# Fitting a helical minibinder to a DUF3293 protein

A phenylalanine, set between a small hydrophobic patch and a rim of arginines, marked the site on the DUF3293 domain-containing protein of Pseudazoarcus pumilus. All structures and outcomes here were computed rather than measured, with each change in binding reflecting how a structure prediction model rated that variant's interface.

Target: MVALHLARRTVSGPLLRLPGEVKAVVANGSAIPPQMIAAYEAAEYRIEADPPIVLRMGQMSEPLAGLMVDKNMKSAAFLTACNPHGQMLGAADNATRTAALGAELERFAPLVLPACGVDPAGRWPDEPGFLALGCPPAIIEALGRRHRQNALVLCGEDAVPRLVLLR

Starting binder: DKEYFERLNRRFMRIIENASKENLQEVKDELDDYLLDRLMETDDPEESRRYIAIFQRLLQKFRERKAE

Predicted complex (target, then binder):
């Protein structure tokens, strides 16, 4: 659009997906249903540590704080690749996505633990994922968007899980 | 190559600076995807640090553009 000359990188077809050129597609807006946000906030985030750690939104986790101190880590993040944008996929598709995410996280995070999001009321099936410690938040958020996730969980040094919306 | 990363950084900052507010998120996502692919391909810690620095600078510019 001429009036938007500041961003001469306009919306264009797939032929402009080469390195250094960016295809722009408008996809903005809060598209996360409130009931999904509520579900993310009500979930348990179960970490396969020894002993197991359970994270709950907004509640400081002494076991996580201890783990971060022991490993000299300043952050932790829970991320899943399952069910992009909340659309339920089959178990095989989610397993493939989970394996891909795990491999990616292992490259950037000093410590990666298997984990899952769990609905304590049993209204949705467990969502496998990972807790990644020491990964830069910018990379965590970029991976979440690549895997088309609505949200992820970040913990700072205070070991308080906080929901981050990606949409 | 230091010159490569300097050129990549300037290119990416120009792209995010010139994106429309309407397209800003999609442009950011495509630039992030490029950087992630490069991070997945490199085994060189120095290259990784340089890509991560561009990631961080890109996020800063994105936040500035969102606030405008």
């Amino acid at each position: 659009m001429v009036a938007l000359h500041l961003a001469r990188r306009t919306v264009s077809g797939p032929l402009l997906r080469l390195p250094g050129e960016v295809k722009a597609v408008v996809a903005n807006g809060s598209a996360i249903p409130p009931q999904m946000i509520a579900a993310y906030e009500a979930a348990e985030y179960r970490i396969e540590a020894d002993p197991p750690i359970v994270l709950r939104m907004g509640q400081m986790s002494e076991p996580l704080a201890g783990l971060m101190v022991d490993k000299n880590m300043k952050s932790a993040a829970f991320l899943t690749a399952c069910n992009p944008h909340g659309q339920m996929l089959g178990a095989a598709d989610n397993a493939t996505r989970t394996a891909a995410l795990g491999a990616e996280l292992e490259r950037f995070a000093p410590l990666v633990l298997p984990a899952c999001g769990v609905d304590p009321a049993g209204r949705w099936p467990d969502e496998p994922g990972f807790l990644a410690l020491g990964c830069p938040p910018a990379i965590i958020e970029a991976l979440g968007r690549r895997h088309r996730q609505n949200a992820l969980v970040l913990c700072g040094e205070d070991a308080v899980p906080r929901l981050v919306l990606l949409r | 190559d230091k010159e490569y990363f300097e050129r990549l950084n300037r290119r990416f900052m120009r792209i995010i600076e010139n994106a429309s507010k309407e397209n800003l998120q999609e442009v950011k996502d495509e630039l992030d995807d490029y950087l992630l692919d490069r991070l997945m391909e490199t085994d060189d810690p120095e290259e990784s640090r340089r890509y991560i620095a561009i990631f961080q600078r890109l996020l800063q510019k994105f936040r500035e553009r969102k606030a405008e």

The binder had 68 residues, so positions above 100 belong to the target, and lower ones to the binder unless stated otherwise. Its second helix laid Leu36 against Ala142, Leu143 and Arg146, and Leu39 and Met40 against that phenylalanine, Phe108. Asp33 and Asp37 paired with Arg146, while Ile52, Phe55 and Leu59 in the third helix covered Ala138 and Ile139. Each variant was built on, and compared with, the working design, the highest ranked so far, and mutations were kept only when they raised the ranking.

## Variant 1

With Glu26→Tyr, Asp29→Met, Glu30→Lys and Asp37→Asn, the binder ranked lower. Four acids left the second helix, and Asn37 offered Arg146 a hydrogen bond in place of a salt bridge. Position 26 moved from target Val25 to target Val22, and the shifted pose brought Lys28 near Arg145, suggesting a poorer charge match.

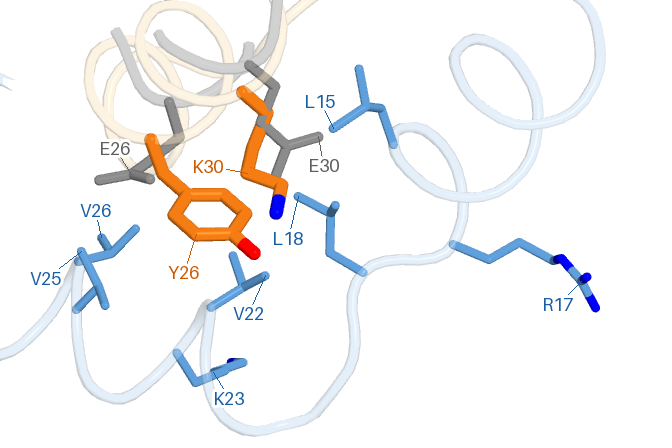
Glu26→Tyr and Glu30→Lys, with old side chains gray, new ones orange and target residues, including Val22 and Val25, blue. Throughout, dashed lines are the polar contacts of just the one model drawn; the text counts only contacts that most of the models share.

## Variant 2

Arg11→Tyr, Glu26→Trp, Leu39→Pro and Asp43→Val were together predicted to be severely damaging. The binder could no longer be placed reliably. Proline is a natural suspect, since it disrupts helices and Leu39 had touched both Arg107 and Phe108, but it was not tested alone.

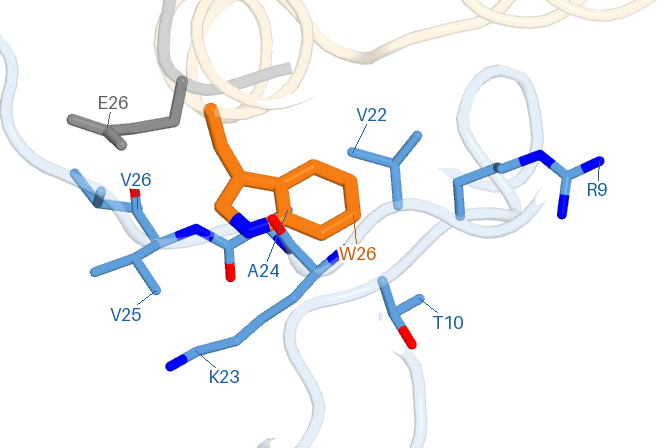
Glu26→Trp, laid onto the earlier pose, near target Val22 and Val25.

## Variant 3

Glu22→Tyr alone ranked far lower. The glutamate, early in the second helix, had no stable contact with the target, yet replacing it left the binder's position uncertain. The contacts do not explain this.

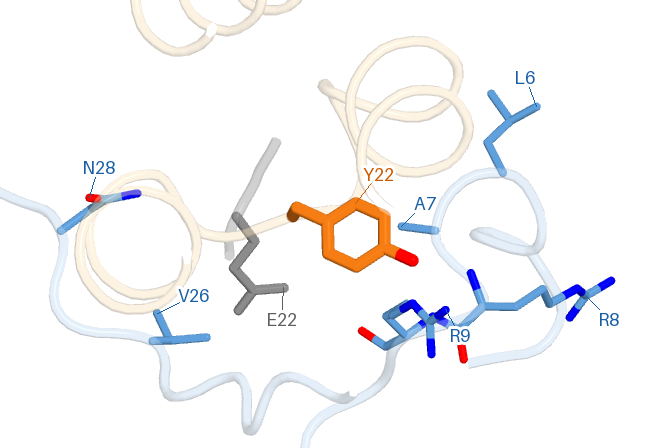
Glu22→Tyr, laid onto the earlier pose, near target Arg9 and Val26.

## Variant 4

After Ser20→Ala, Glu30→Asp, Asp32→Glu and Leu59→Phe, the modelled interface deteriorated sharply. Glu32 stayed on Ala142 and added a salt bridge to Arg145, and Phe59 still met Ala138. However, the binder shifted, again putting Lys28 beside Arg145, where repulsion may have contributed.

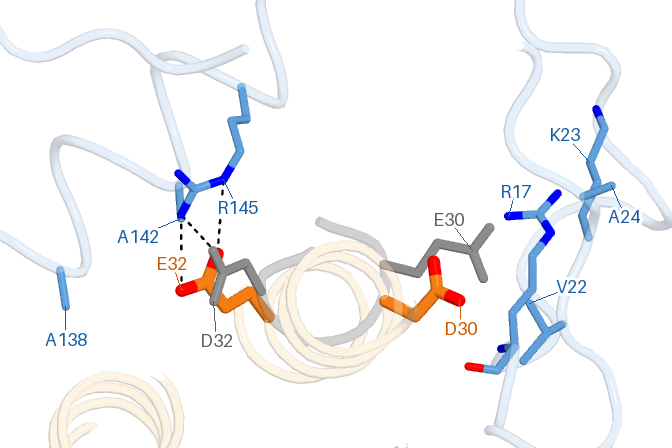
Asp32→Glu and Glu30→Asp, with target Ala142 and Arg145.

## Variant 5

Combining Asn18→Val, Ala19→Glu, Lys21→Ser and Asn23→Met sent the ranking far lower. Of these residues around the first loop, only Asn23 had even grazed the target, at its residues 24 to 26. That touch vanished and the pose moved, but so little direct contact hardly accounts for the drop.

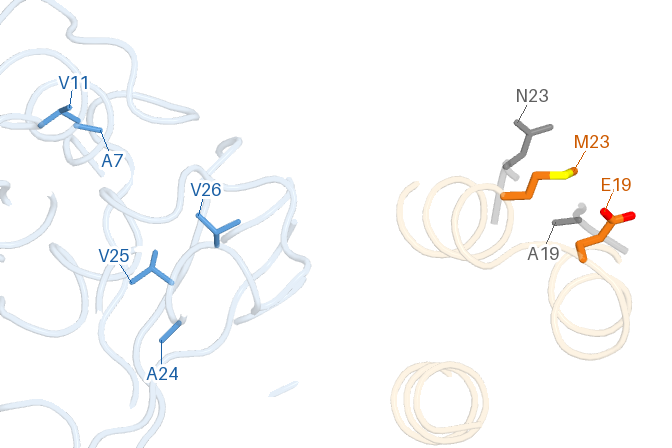
Asn23→Met and Ala19→Glu, with target Ala24, Val25 and Val26.

## Variant 6

Arg11→Glu was predicted to be tolerated, with no real gain, and was not kept. As the pose shifted, this first-helix position exchanged target Gly20 for target Ala3 and Leu6. Neither side chain had a charged partner, which may be why the reversal mattered little.

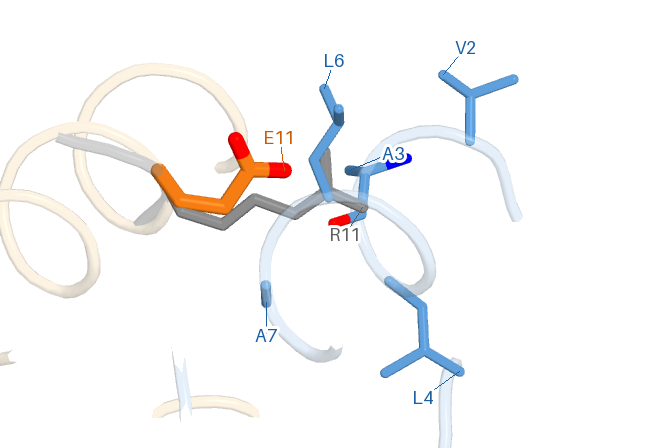
Arg11→Glu near target Ala3 and Leu6, with the old binder laid onto the new pose.

## Variant 7

The variant carrying Arg11→Ser, Ser20→Leu, Asp33→Tyr and Leu59→Phe ranked lower. Tyr33 lay against Arg145 and Arg146 and hydrogen-bonded to their backbone, but gave up the aspartate's salt bridge. Ile52 also left Ile139. New salt bridges from Asp29 and Asp32 to Arg145 evidently did not compensate.

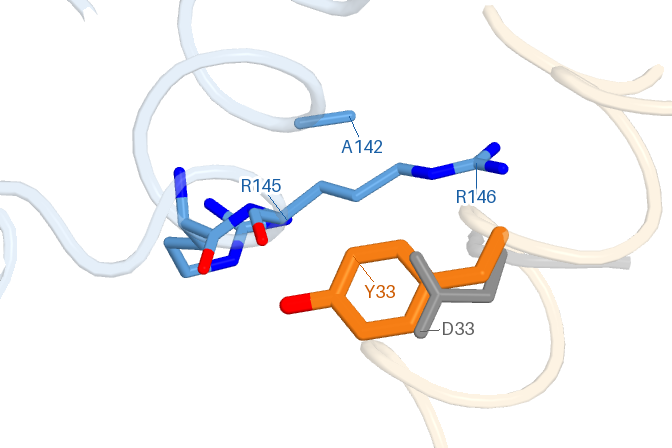
Asp33→Tyr, with target Ala142, Arg145 and Arg146.

## Variant 8

With Leu59→His, the modelled interface improved greatly, and this became the working design. Histidine rested on Ala138 as leucine had, but the binder repositioned: Ile52 eased off Ile139, and Asp29 settled against Arg145 in a salt bridge. A polar ring may suit this edge of the patch, near Glu141, though the benefit could have come largely through the new pose.

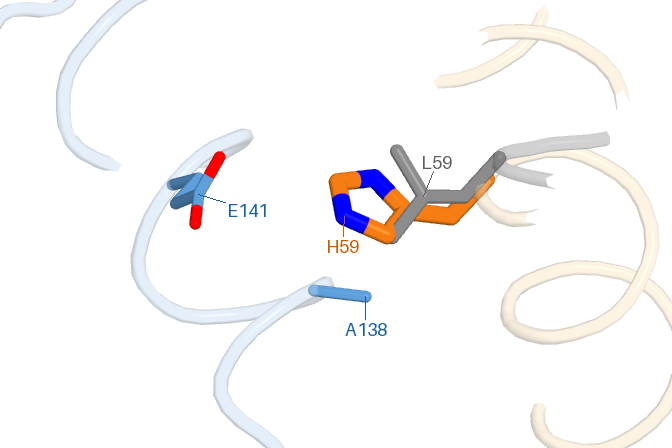
Leu59→His, with target Ala138 and Glu141.

## Variant 9

Leu39→Val, Met40→Phe, Asp43→Leu and Gln56→Ser were predicted to be damaging as a set. Val39 preserved the leucine's contacts and Phe40 additionally reached Leu143. But Leu43 could not keep the loop's salt bridge to Arg107, and Gln25 slipped off Arg145, so polar losses may have outweighed the extra packing.

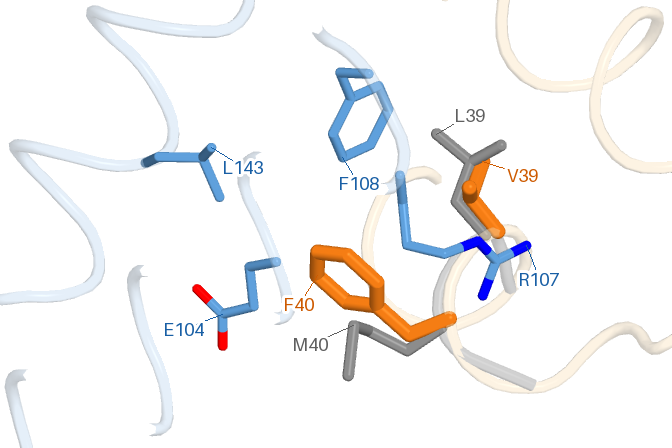
Met40→Phe and Leu39→Val near target Arg107 and Phe108, with the old binder laid onto the new pose.

## Variant 10

Gln25→Asn ranked far below the working design. Glutamine had lain against Arg145, whereas asparagine, one methylene shorter, found no lasting partner. The pose changed and Met40 lost its packing against Arg107. Since the amide was conserved, reach was probably what mattered.

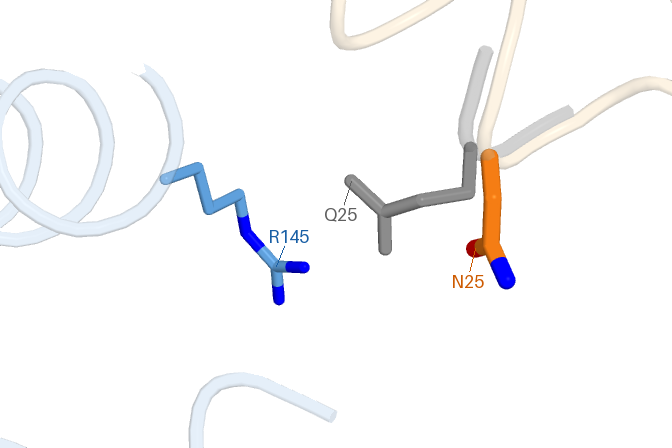
Gln25→Asn, with target Arg145.

## Variant 11

Following Arg14→Ser, Met40→Arg, Ile52→Thr and Phe62→Val, the modelled interface deteriorated. Arg40 still touched Phe108, but no longer packed against Glu104 or Arg107 and carried a positive charge close to Arg146. Leu39 also lost its backbone hydrogen bond to Arg107. The other mutated positions had little or no contact, although they could have affected the fold.

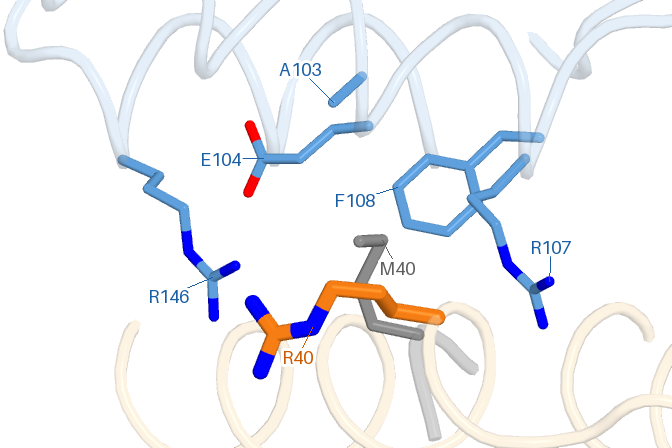
Met40→Arg, with target Glu104, Arg107, Phe108 and Arg146.

## Variant 12

Leu36→Met was predicted to be strongly damaging. Methionine retained Ala142, Leu143 and Arg146 but missed Phe108, and as the binder moved, Gln25, Asp32 and Asp33 each lost a contact. Branched leucine apparently fitted between the two target helices better than a flexible, linear chain.

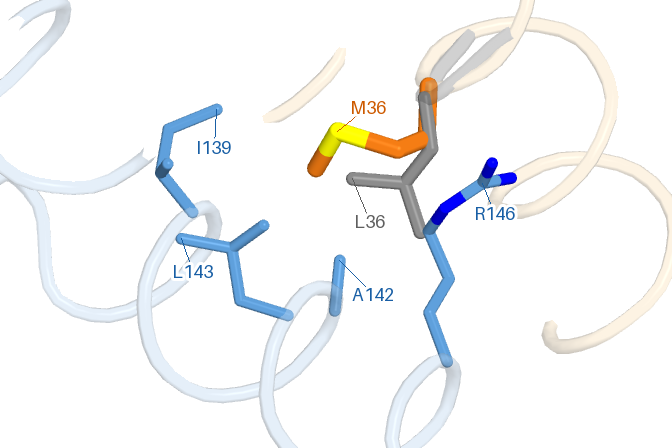
Leu36→Met near target Ala142, Leu143 and Arg146, with the old binder laid onto the new pose.

## Variant 13

Together, Gln25→Leu, Leu39→Ile, Asp43→Glu and His59→Asn ranked far lower. Positions 25, 39 and 59 kept their partners, but Glu43 failed to pair with Arg107 despite its unchanged charge. Backbone hydrogen bonds linking Asp33 to Arg146 and Met40 to Arg107 also disappeared. No single mutation can be blamed.

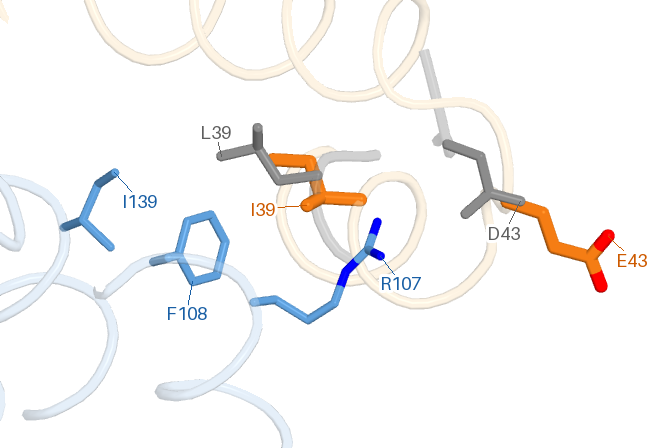
Leu39→Ile and Asp43→Glu, with target Arg107 and Phe108.

## Variant 14

Asp29→Tyr made the modelled interface deteriorate. The ring leaned on Arg145 but could not form a salt bridge. Asp32 took over that pairing in a shifted pose, seemingly at a price: Lys28 approached Arg145, and Gln25, Leu36 and Met40 each lost some packing.

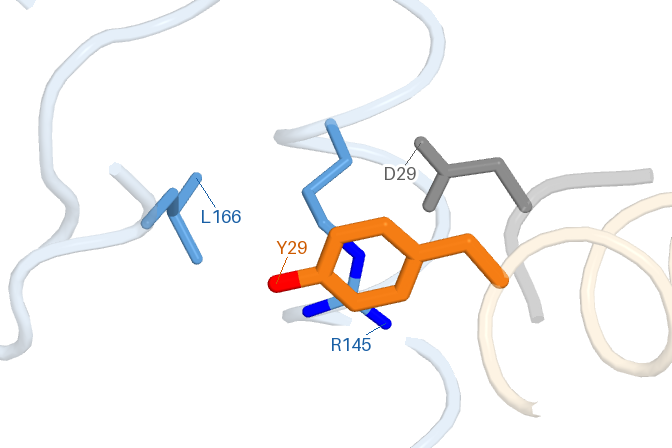
Asp29→Tyr, with target Arg145 and Leu166.

## Variant 15

The set Leu36→Ala, Leu39→Glu, Asp43→Ser and Phe55→Asn was predicted to be highly damaging. No dependable placement emerged, plausibly because much of the hydrophobic cover for Phe108, Ile139 and Ala142 was removed along with the acid that paired with Arg107.

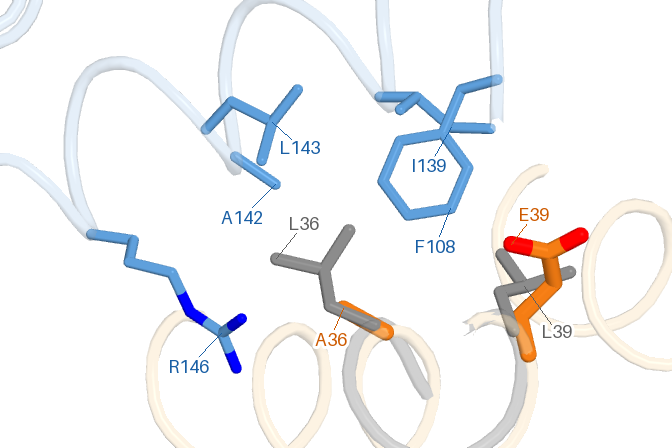
Leu36→Ala and Leu39→Glu, laid onto the earlier pose, near target Phe108 and Leu143.

## Variant 16

Ile52→Asn left the ranking essentially unchanged and was not carried forward. In the working design, isoleucine only brushed Pro136 and Ile139, and asparagine still brushed the latter, so there was presumably little packing to lose.

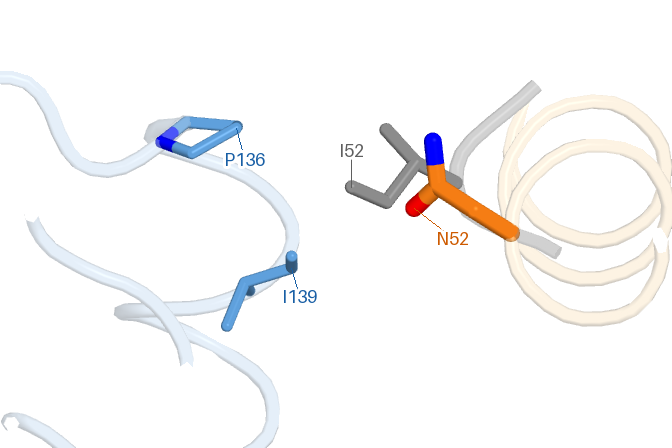
Ile52→Asn, with target Pro136 and Ile139.

## Variant 17

With Asp29→Glu, the design ranked lower. Glutamate touched Arg145 without forming the salt bridge, and Gln25, Leu36 and Met40 lost the same packing as with tyrosine. Charge alone seemed insufficient, and the shorter aspartate probably placed its carboxylate better.

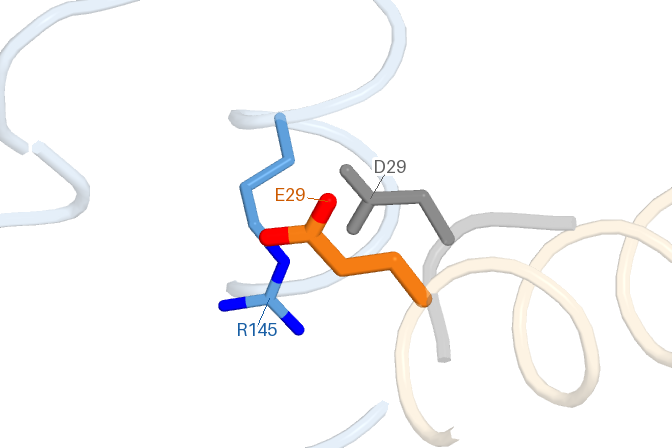
Asp29→Glu, with target Arg145.

## Variant 18

Asp29→Trp was predicted to be damaging. The indole spanned Arg145 and Leu166, but the salt bridge was gone, and the altered pose separated Gln25 from Arg145, Asp32 from Ala142 and Leu36 from Phe108. A larger surface appeared to be no substitute for the ion pair.

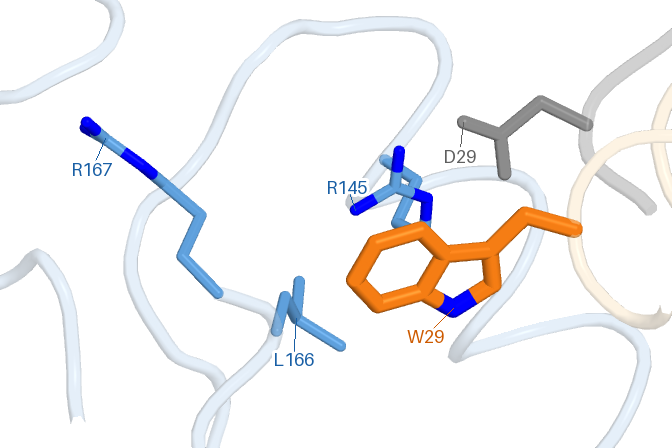
Asp29→Trp, with target Arg145, Leu166 and Arg167.

## Variant 19

After Asp33→Asn, Ser48→Lys, Phe55→Val and Gln56→Glu, the modelled interface improved, and all four were kept. Asn33 held Arg146 through hydrogen bonds without the salt bridge. Lys48, unlike the serine, reached the backbone of Arg107 for a hydrogen bond despite their like charges, while Glu56 only skimmed the surface.

Val55 gave up Ala142, and Leu39 its hydrogen bond to Arg107, but Leu36 gained Ile139 and Ile52 closed onto Pro136 and Ile139. The smaller valine may have let the helices settle in, although no mutation was isolated.

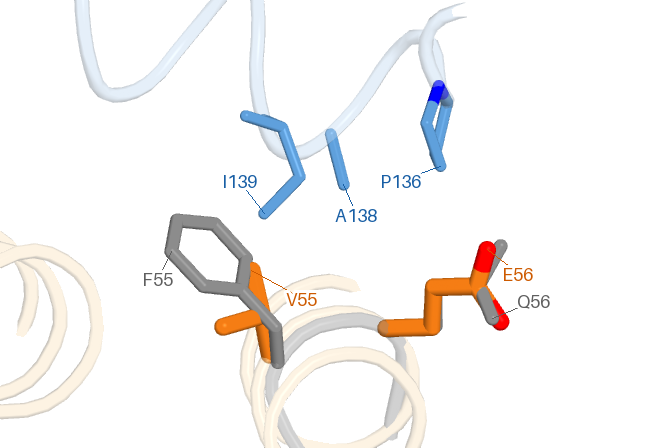
Phe55→Val and Gln56→Glu near target Pro136, Ala138 and Ile139, with the old binder laid onto the new pose.

## The resulting design

Variant 19 was the best overall and ranked far above the start, carrying Asp33→Asn, Ser48→Lys, Phe55→Val, Gln56→Glu and Leu59→His.

Final binder: DKEYFERLNRRFMRIIENASKENLQEVKDELDNYLLDRLMETDDPEEKRRYIAIVERLHQKFRERKAE

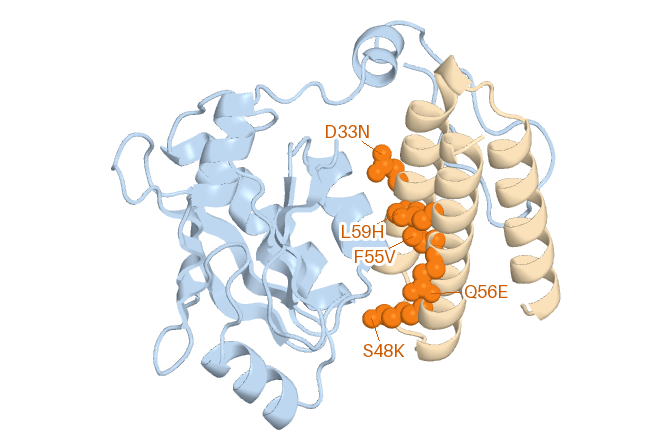
The final complex, with the target pale blue, the binder pale orange and side chains that differ from the start as orange spheres.

## What this target wants

The predictions favored a hydrophobic center on the binder's second helix: leucine at 36, spanning Phe108 and the helix from Ile139 to Arg146, with Leu39 and Met40 also covering Phe108. Around it, they favored polar side chains of suitable length for each arginine: Gln25 and Asp29 for Arg145, Asp37 and an asparagine or aspartate at 33 for Arg146, and Asp43 for Arg107. On the third helix, histidine at 59, against Ala138, was the only mutation predicted to be advantageous by itself. Asn33, Lys48, Val55 and Glu56 were supported only as a group.

The predictions argued against shortening Gln25, enlarging Asp29 or swapping Leu36 for methionine, even where the change looked conservative. Charged residues at 39 or 40, replacements of Asp43 and poses bringing Lys28 toward Arg145 all accompanied lower rankings, though always alongside other changes. Tyrosine at 22 was also strongly disfavored, so a position without target contacts was not necessarily free to vary.